Q: The target is a type II toxin-antitoxin system VapC family toxin from Imperialibacter, or possibly one domain of it.

Target sequence: MNGNDLFVDTNIVLYFLKGDPEVVEMIADKNLTISFVTELELLSFPGIDNESETAIRTLLENCRITSINKEIKDVTIAFRKNSRQKLPDSIIAASAFCHKLPLVTADRQFLAVDEVEVIFYEL

Starting minibinder: MEKFYYFKLWVLRRFVKKVAKANGINLSEGLKVARKYFKENPEEFSKYKYKILKKAFEIVEKLQ

The predicted pose of the binder on its target:
Amino acid sequence: MNGNDLFVDTNIVLYFLKGDPEVVEMIADKNLTISFVTELELLSFPGIDNESETAIRTLLENCRITSINKEIKDVTIAFRKNSRQKLPDSIIAASAFCHKLPLVTADRQFLAVDEVEVIFYEL
Amino acid sequence: MEKFYYFKLWVLRRFVKKVAKANGINLSEGLKVARKYFKENPEEFSKYKYKILKKAFEIVEKLQ
């Protein structure tokens, strides 16, 4: 079901766009899923130039973008009760959990979320 | 290396996968079909929505 699908956080998307070799190799044959939080972060970066905005918008057209729903809200609340994660990060973790996808991240805070299968990347 | 080089190739790979699936062919044959379609339809690929994909095709043409 999800052998070719990866959930990625915002920084992994940025590393991919920059051409990080390890991220590129991991993602090359995968379908990408992101949270709406990542969409907001990517599109709200101040001072973004036209070329970068075109690349981001094209990436968003090629990703599955998860929205908020009751299940994700409930899991987000539970995750925050168990840790000091910032709200956007808890939504990302909860979304990956609810969609049963591994989460690719370079942020070690997610390793503490035992419920989520984390693919950790040291850059 | 040009900006967004690998991302452009990733976008092209996804387009080729769609072409291959639509035609019941493998990715290698899908790429041949996609390149032919790109060359035959310059007006379509001048549209803004294909800006990244067009650049990806241009990369592939240089690698021949």

A: All structures and changes in binding described here come from computational prediction, not from laboratory measurement.

Q: The first step gives the binder tryptophan in place of Tyr6 and isoleucine in place of Lys55. What happens?

A: The modelled interaction gets weaker. Trp6 rests against the target's Val24 as tyrosine does, while Ile55 gives up lysine's faint touch on the target's Glu51. Binder Lys3 gains contact with that glutamate, but binder Lys51 and Ile52 lose the target's Thr54 and Ala55, respectively. The starting design remains the current lead.

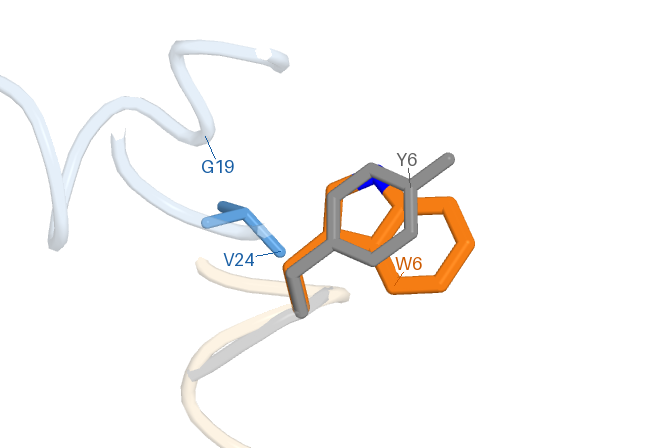
Tryptophan in place of Tyr6 near target Gly19 and Val24, with the old side chain gray, the new one orange and target residues blue. The close-ups each come from a single predicted structure, whose polar contacts are dashed; a bond that most other predictions lack is treated as absent in the text.

Q: What about leucine in place of Tyr6 and arginine in place of Tyr48?

A: The modelled interface deteriorates sharply, and the binder has no reliable placement. The two tyrosines supply contact with the target's Val24 and a hydrogen bond to its Thr54; either loss could matter.

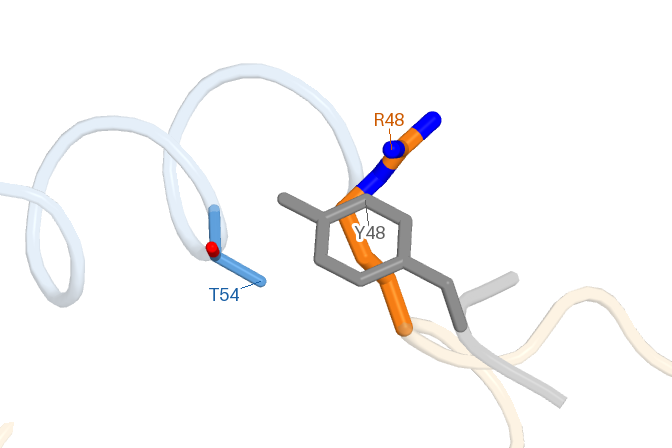
Arginine in place of Tyr48, overlaid on the earlier pose beside target Thr54.

Q: And asparagine in place of Arg13, valine in place of Arg14 and lysine in place of Tyr48?

A: These make the modelled interaction weaker. Asn13 cannot keep the salt bridge to the target's Asp29, and Val14 loses the hydrogen bonds to its Asn31 and Asn62. Lys48 touches the target's Thr54 without hydrogen bonding. New polar contacts from binder Lys3 and Trp10 apparently fail to compensate.

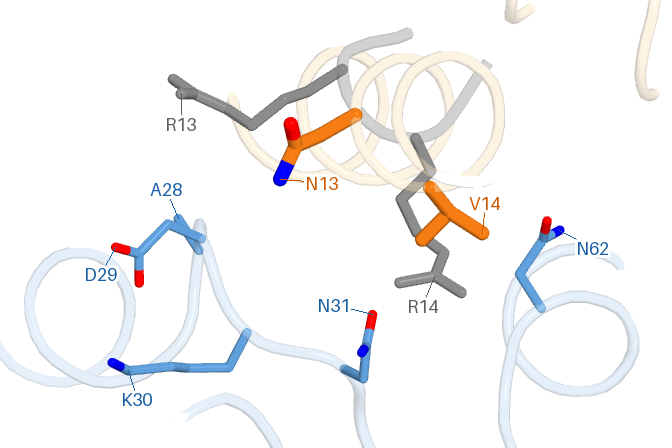
Valine in place of Arg14 and asparagine in place of Arg13, near target Asp29, Asn31 and Asn62.

Q: Next comes arginine in place of Phe7, with glutamine in place of Arg14.

A: The modelled interaction gets much weaker, leaving the pose uncertain. In the current lead, Phe7 lies against the target's Phe16, Leu17, Ala55, Thr58 and Leu59. A charge probably suits that greasy patch poorly, and glutamine may also fall short of Arg14's partners.

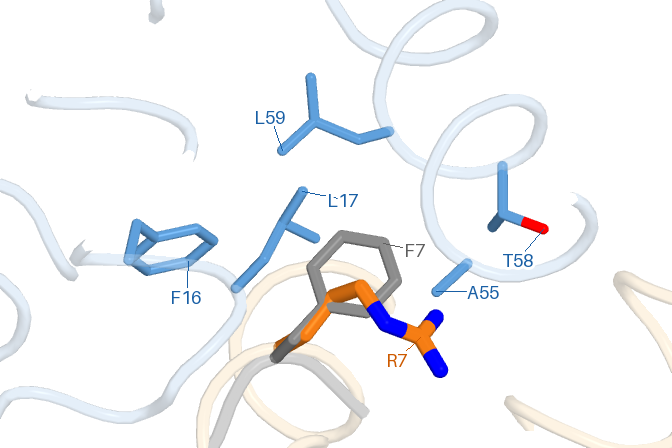
Arginine in place of Phe7, with target Phe16, Leu17, Ala55, Thr58 and Leu59.

Q: How about isoleucine in place of Phe4 and histidine in place of Val11?

A: The modelled interface deteriorates badly, with no trustworthy pose. Phe4, in a binder loop, spans the target's Leu17, Glu51, Ser52 and Ala55, and Val11 meets its Thr58. Isoleucine may cover too little, or histidine may crowd the threonine.

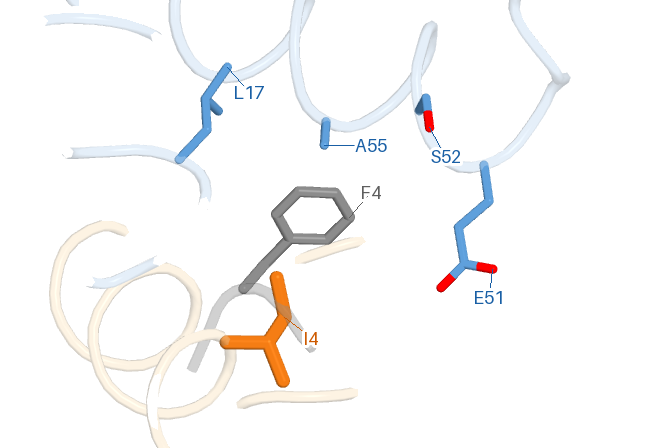
Isoleucine in place of Phe4, with target Leu17, Glu51, Ser52 and Ala55.

Q: What follows from tyrosine in place of Phe7 and glutamate in place of Trp10?

A: A far weaker modelled interaction, and no settled placement. Trp10, on the binder's first helix, covers the target's Phe16, Ala28, Leu32 and Asn62. Glutamate trades that broad ring for a charge, while Tyr7 adds a hydroxyl in largely nonpolar surroundings. Both plausibly hurt.

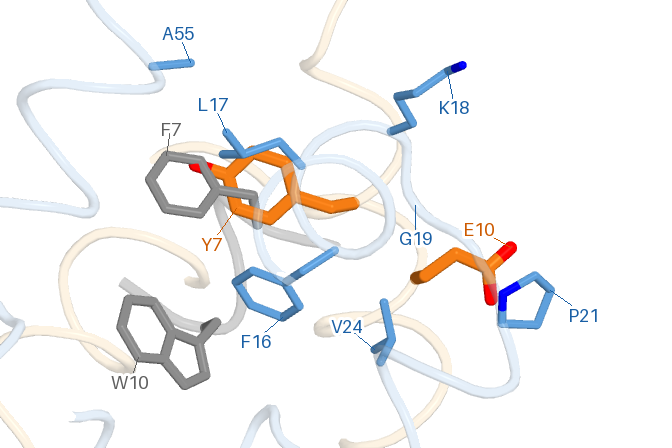
Tyrosine in place of Phe7 and glutamate in place of Trp10, near target Phe16, Leu17 and Val24.

Q: And tyrosine in place of Arg13, with glutamate in place of Lys51?

A: The modelled interface deteriorates greatly, and the docking becomes uncertain. The pair removes the salt bridge to the target's Asp29 and puts an acid where lysine touches its Thr54. Nearby target acids might repel that glutamate, but this step cannot separate the effects.

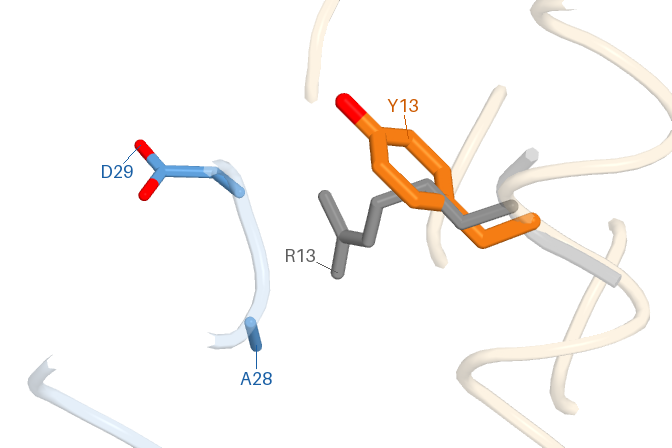
Tyrosine in place of Arg13, beside target Ala28 and Asp29.

Q: What about isoleucine in place of Trp10 and serine in place of Arg14?

A: The modelled interaction weakens drastically, with no dependable pose. Both side chains shrink, probably leaving the target's Phe16 and Leu32 less covered and its Asn31 and Asn62 out of hydrogen-bonding reach.

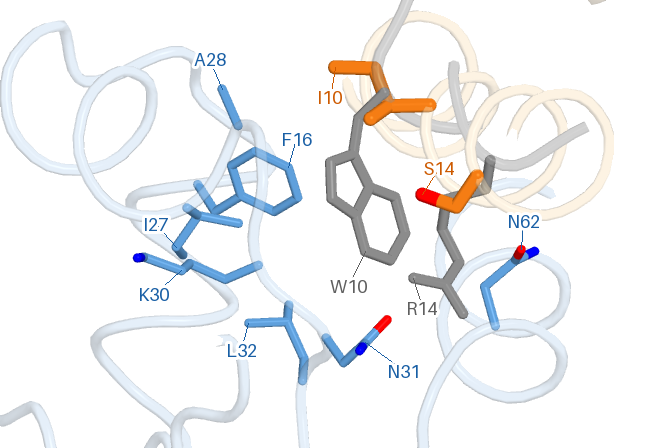
Isoleucine in place of Trp10 and serine in place of Arg14, overlaid on the earlier pose near target Phe16, Leu32 and Asn62.

Q: Then arginine in place of Val11 and arginine in place of Lys51?

A: The modelled interface deteriorates severely, and the binder's position is unresolved. Position 51 keeps its charge, so the likelier culprit is a long, charged residue where compact valine fits against the target's Thr58.

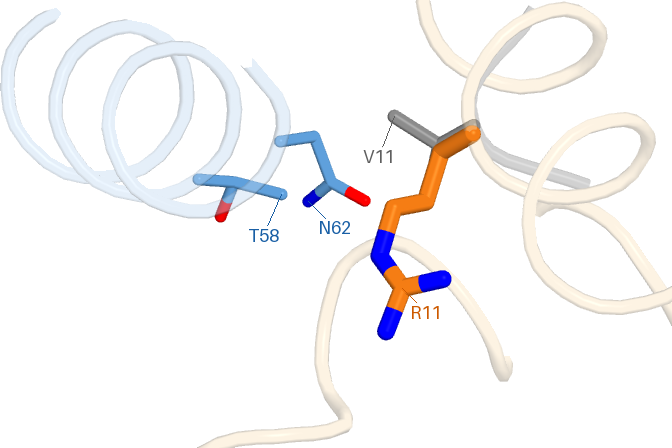
Arginine in place of Val11, with target Thr58 and Asn62.

Q: What do methionine in place of Tyr6 and arginine in place of Trp10 do?

A: They leave the modelled interaction much weaker and the pose in doubt. The aromatic rings facing the target's Val24, Phe16 and Leu32 give way to flexible chains, one charged, which presumably cover this surface less well.

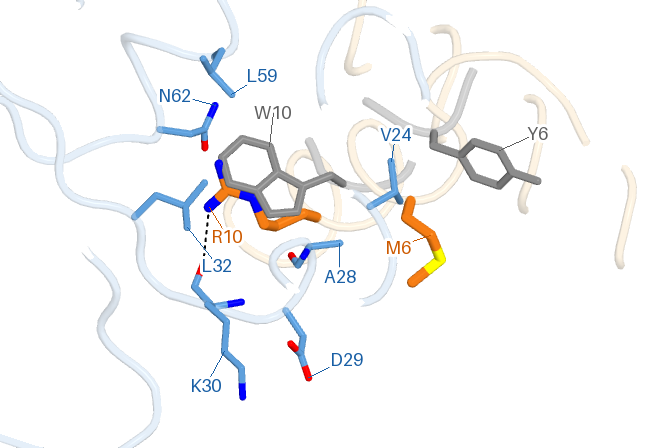
Arginine in place of Trp10 and methionine in place of Tyr6, near target Val24, Ala28 and Leu32.

Q: And aspartate in place of Arg14, with asparagine in place of Tyr48?

A: The modelled interface deteriorates steeply, with no convincing placement. These shorter residues may miss the hydrogen bonds to the target's Asn31, Asn62 and Thr54, and aspartate brings negative charge to an already acidic face.

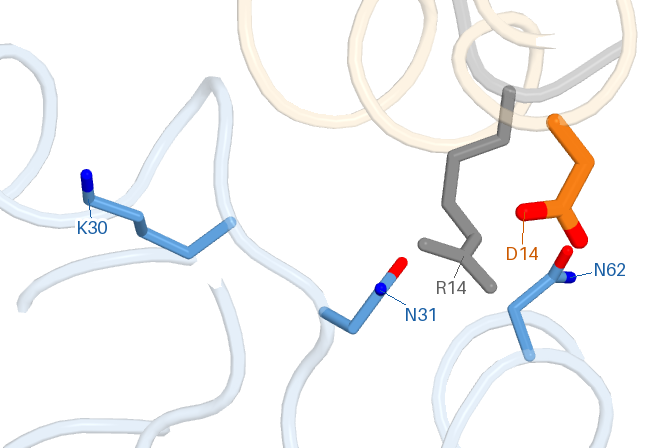
Aspartate in place of Arg14, with target Lys30, Asn31 and Asn62.

Q: What about isoleucine in place of Lys3 and tyrosine in place of Arg13?

A: The modelled interaction gets stronger, and this becomes the current lead. Ile3 gives up lysine's bonds to the target's Asp49 and Ser52. Tyr13 hydrogen bonds to the target's Asp29, while binder Lys17 takes over the salt bridge. Binder Trp10 and Ser46 gain hydrogen bonds to the target's Ala28 backbone and Glu61, respectively, though Arg14 loses some contacts. Since Tyr13 is tolerated here, its earlier partner, glutamate at binder position 51, looks the likelier cause of that setback.

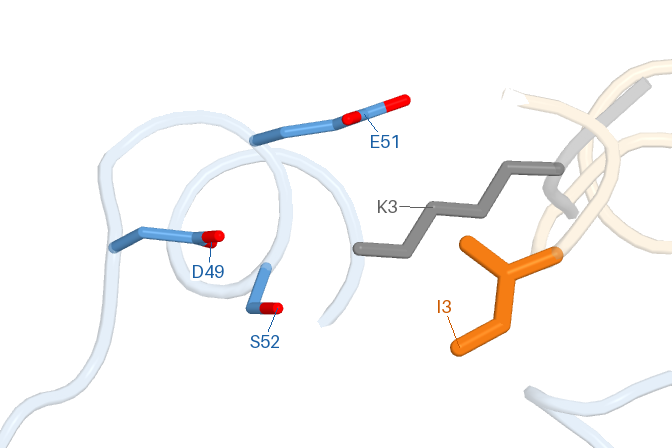
Isoleucine in place of Lys3, with target Asp49, Glu51 and Ser52.

Q: From there, isoleucine in place of Trp10, lysine in place of Arg14 and glutamate in place of Tyr48?

A: The modelled interface deteriorates heavily, and no pose stands out. Isoleucine cannot reproduce Trp10's hydrogen bond, lysine offers fewer bonding options than arginine, and glutamate removes a ring that now lies against the target's Thr54 and Arg57. Any of these could contribute.

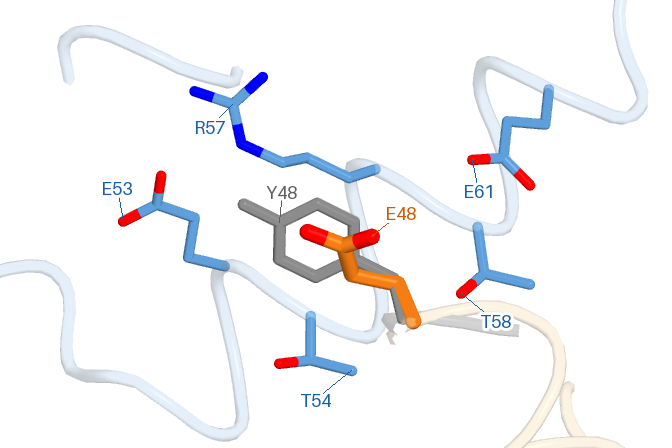
Glutamate in place of Tyr48, near target Thr54, Arg57 and Glu61.

Q: Next is leucine in place of Phe7, with glutamate in place of Lys49.

A: The modelled interface improves, making this the current lead. Leu7 keeps the target's Leu17, Ala55 and Leu59 but releases its Phe16 and Thr58. Binder Trp10 now reaches that Leu59, and Arg14 regains its bond to the target's Asn31, so the smaller leucine may let the helix settle. Glu49 keeps contact with the target's Thr58, despite sitting near its like-charged Glu61. Neither substitution can be credited alone.

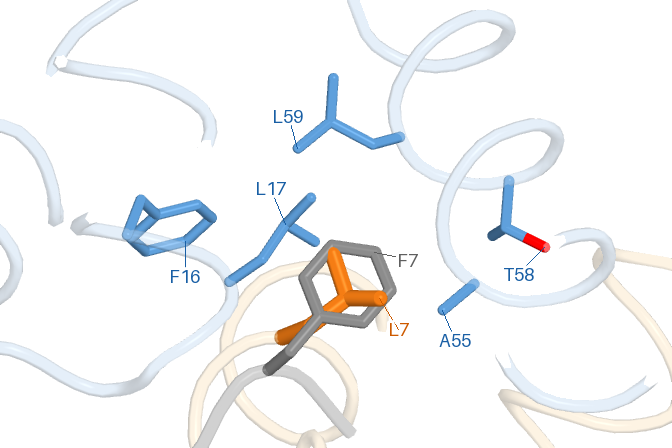
Leucine in place of Phe7, with target Phe16, Leu17, Ala55, Thr58 and Leu59.

Q: And glutamine in place of Val11, glycine in place of Arg14 and arginine in place of Tyr48?

A: The modelled interaction becomes far weaker, with no reliable arrangement. Glycine removes the side chain bonding to the target's Asn31 and Asn62 and may loosen the helix. The other substitutions probably disturb the fit around the target's Thr54 and Thr58.

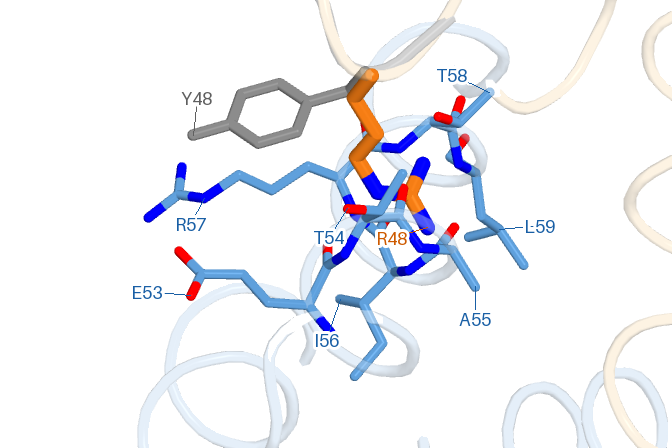
Arginine in place of Tyr48, overlaid on the earlier pose near target Thr54, Arg57 and Thr58.

Q: What about arginine in place of Lys17 and glutamine in place of Ile52?

A: The modelled interface deteriorates markedly. Arg17 keeps the salt bridge to the target's Asp29 and adds a bond to its backbone. Gln52 retains the target's Thr58 but loses its Thr54, and binder Trp10 slips off the target's Leu59. Poorer nonpolar packing may contribute, though these modest shifts hardly explain so large a drop.

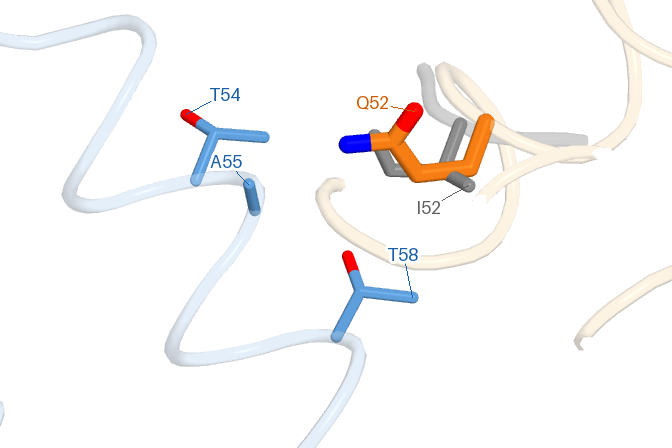
Glutamine in place of Ile52, with target Thr54, Ala55 and Thr58.

Q: Then tryptophan in place of Phe4, tyrosine in place of Leu7 and glutamine in place of Val11?

A: The modelled interaction gets much weaker, and the pose is unclear. All three residues grow and gain polar groups, which may overfill the surface along the target's Leu17, Ala55 and Thr58.

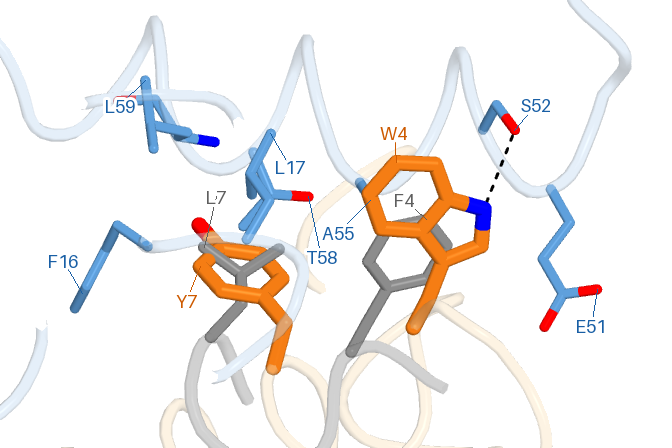
Tyrosine in place of Leu7 and tryptophan in place of Phe4, near target Leu17, Ala55 and Leu59.

Q: How about glutamate in place of Phe4 and proline in place of Lys51?

A: The modelled interface deteriorates substantially. Glu4 keeps only the target's Ala55 from phenylalanine's packing partners and sits near its Glu51, where repulsion is likely. Pro51 just grazes the target's Thr54 and may distort the binder's third helix.

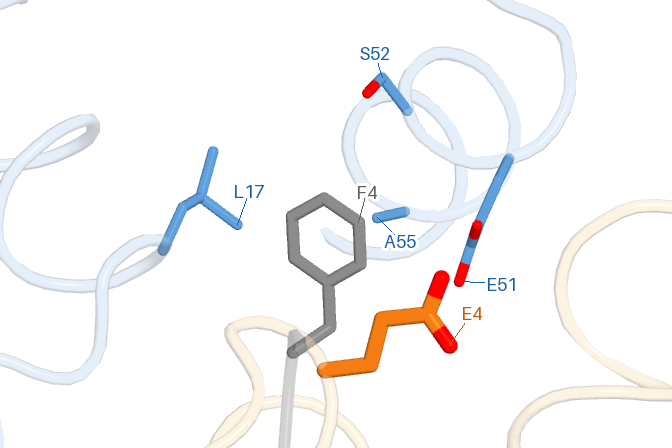
Glutamate in place of Phe4, with target Leu17, Glu51, Ser52 and Ala55.

Q: And lysine in place of Arg35, serine in place of Glu49 and valine in place of Lys51?

A: The modelled interaction gets stronger, and all three are kept. Ser49 only brushes the target's Thr58 and Glu61, but removes the like-charge pairing with the latter, a plausible benefit. Val51 preserves contact with the target's Thr54. Position 35 has no lasting target contact before or after.

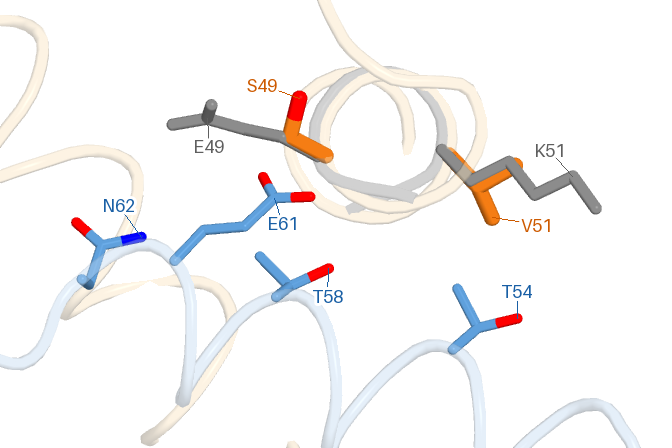
Serine in place of Glu49 and valine in place of Lys51, near target Thr54, Thr58 and Glu61.

Q: Which design is best overall?

A: This last one, with a confidently predicted interface and a modelled interaction far stronger than at the start. It carries Ile3, Leu7, Tyr13, Lys35, Ser49 and Val51.

Final sequence: MEIFYYLKLWVLYRFVKKVAKANGINLSEGLKVAKKYFKENPEEFSKYSYVILKKAFEIVEKLQ

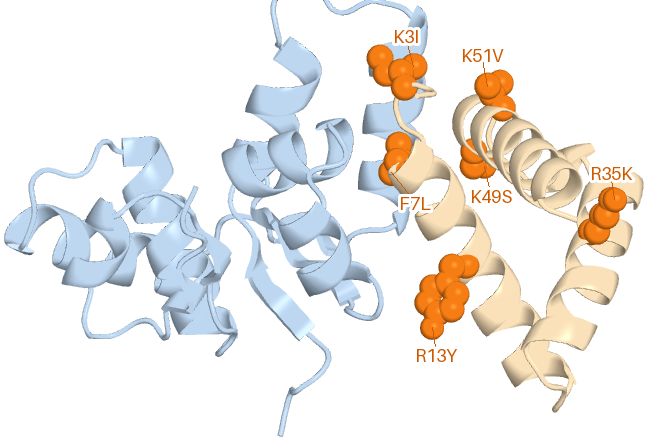
The final complex, with the target pale blue, the binder pale orange and side chains that differ from the start as orange spheres.

Q: What does this target want from a binder?

A: The predictions favor a hydrophobic core on binder Phe4, Leu7 and Trp10, covering the target's Phe16, Leu17, Leu32, Ala55 and Leu59, with Tyr6 against its Val24. Compact nonpolar residues at binder positions 11, 51 and 52, plus the ring of Tyr48, suit the target's Thr54 and Thr58.

Around that core, they favor polar partners: binder Tyr13 and Lys17 for the target's Asp29, Arg14 for its Asn31 and Asn62, and Ser46 for its Glu61.

They disfavor charged or polar groups in the core, larger residues at binder position 11, acids near the target's Glu51 or Glu61, and replacing Trp10, Arg14 or Tyr48. Because substitutions always come in groups, each single-position preference remains an inference.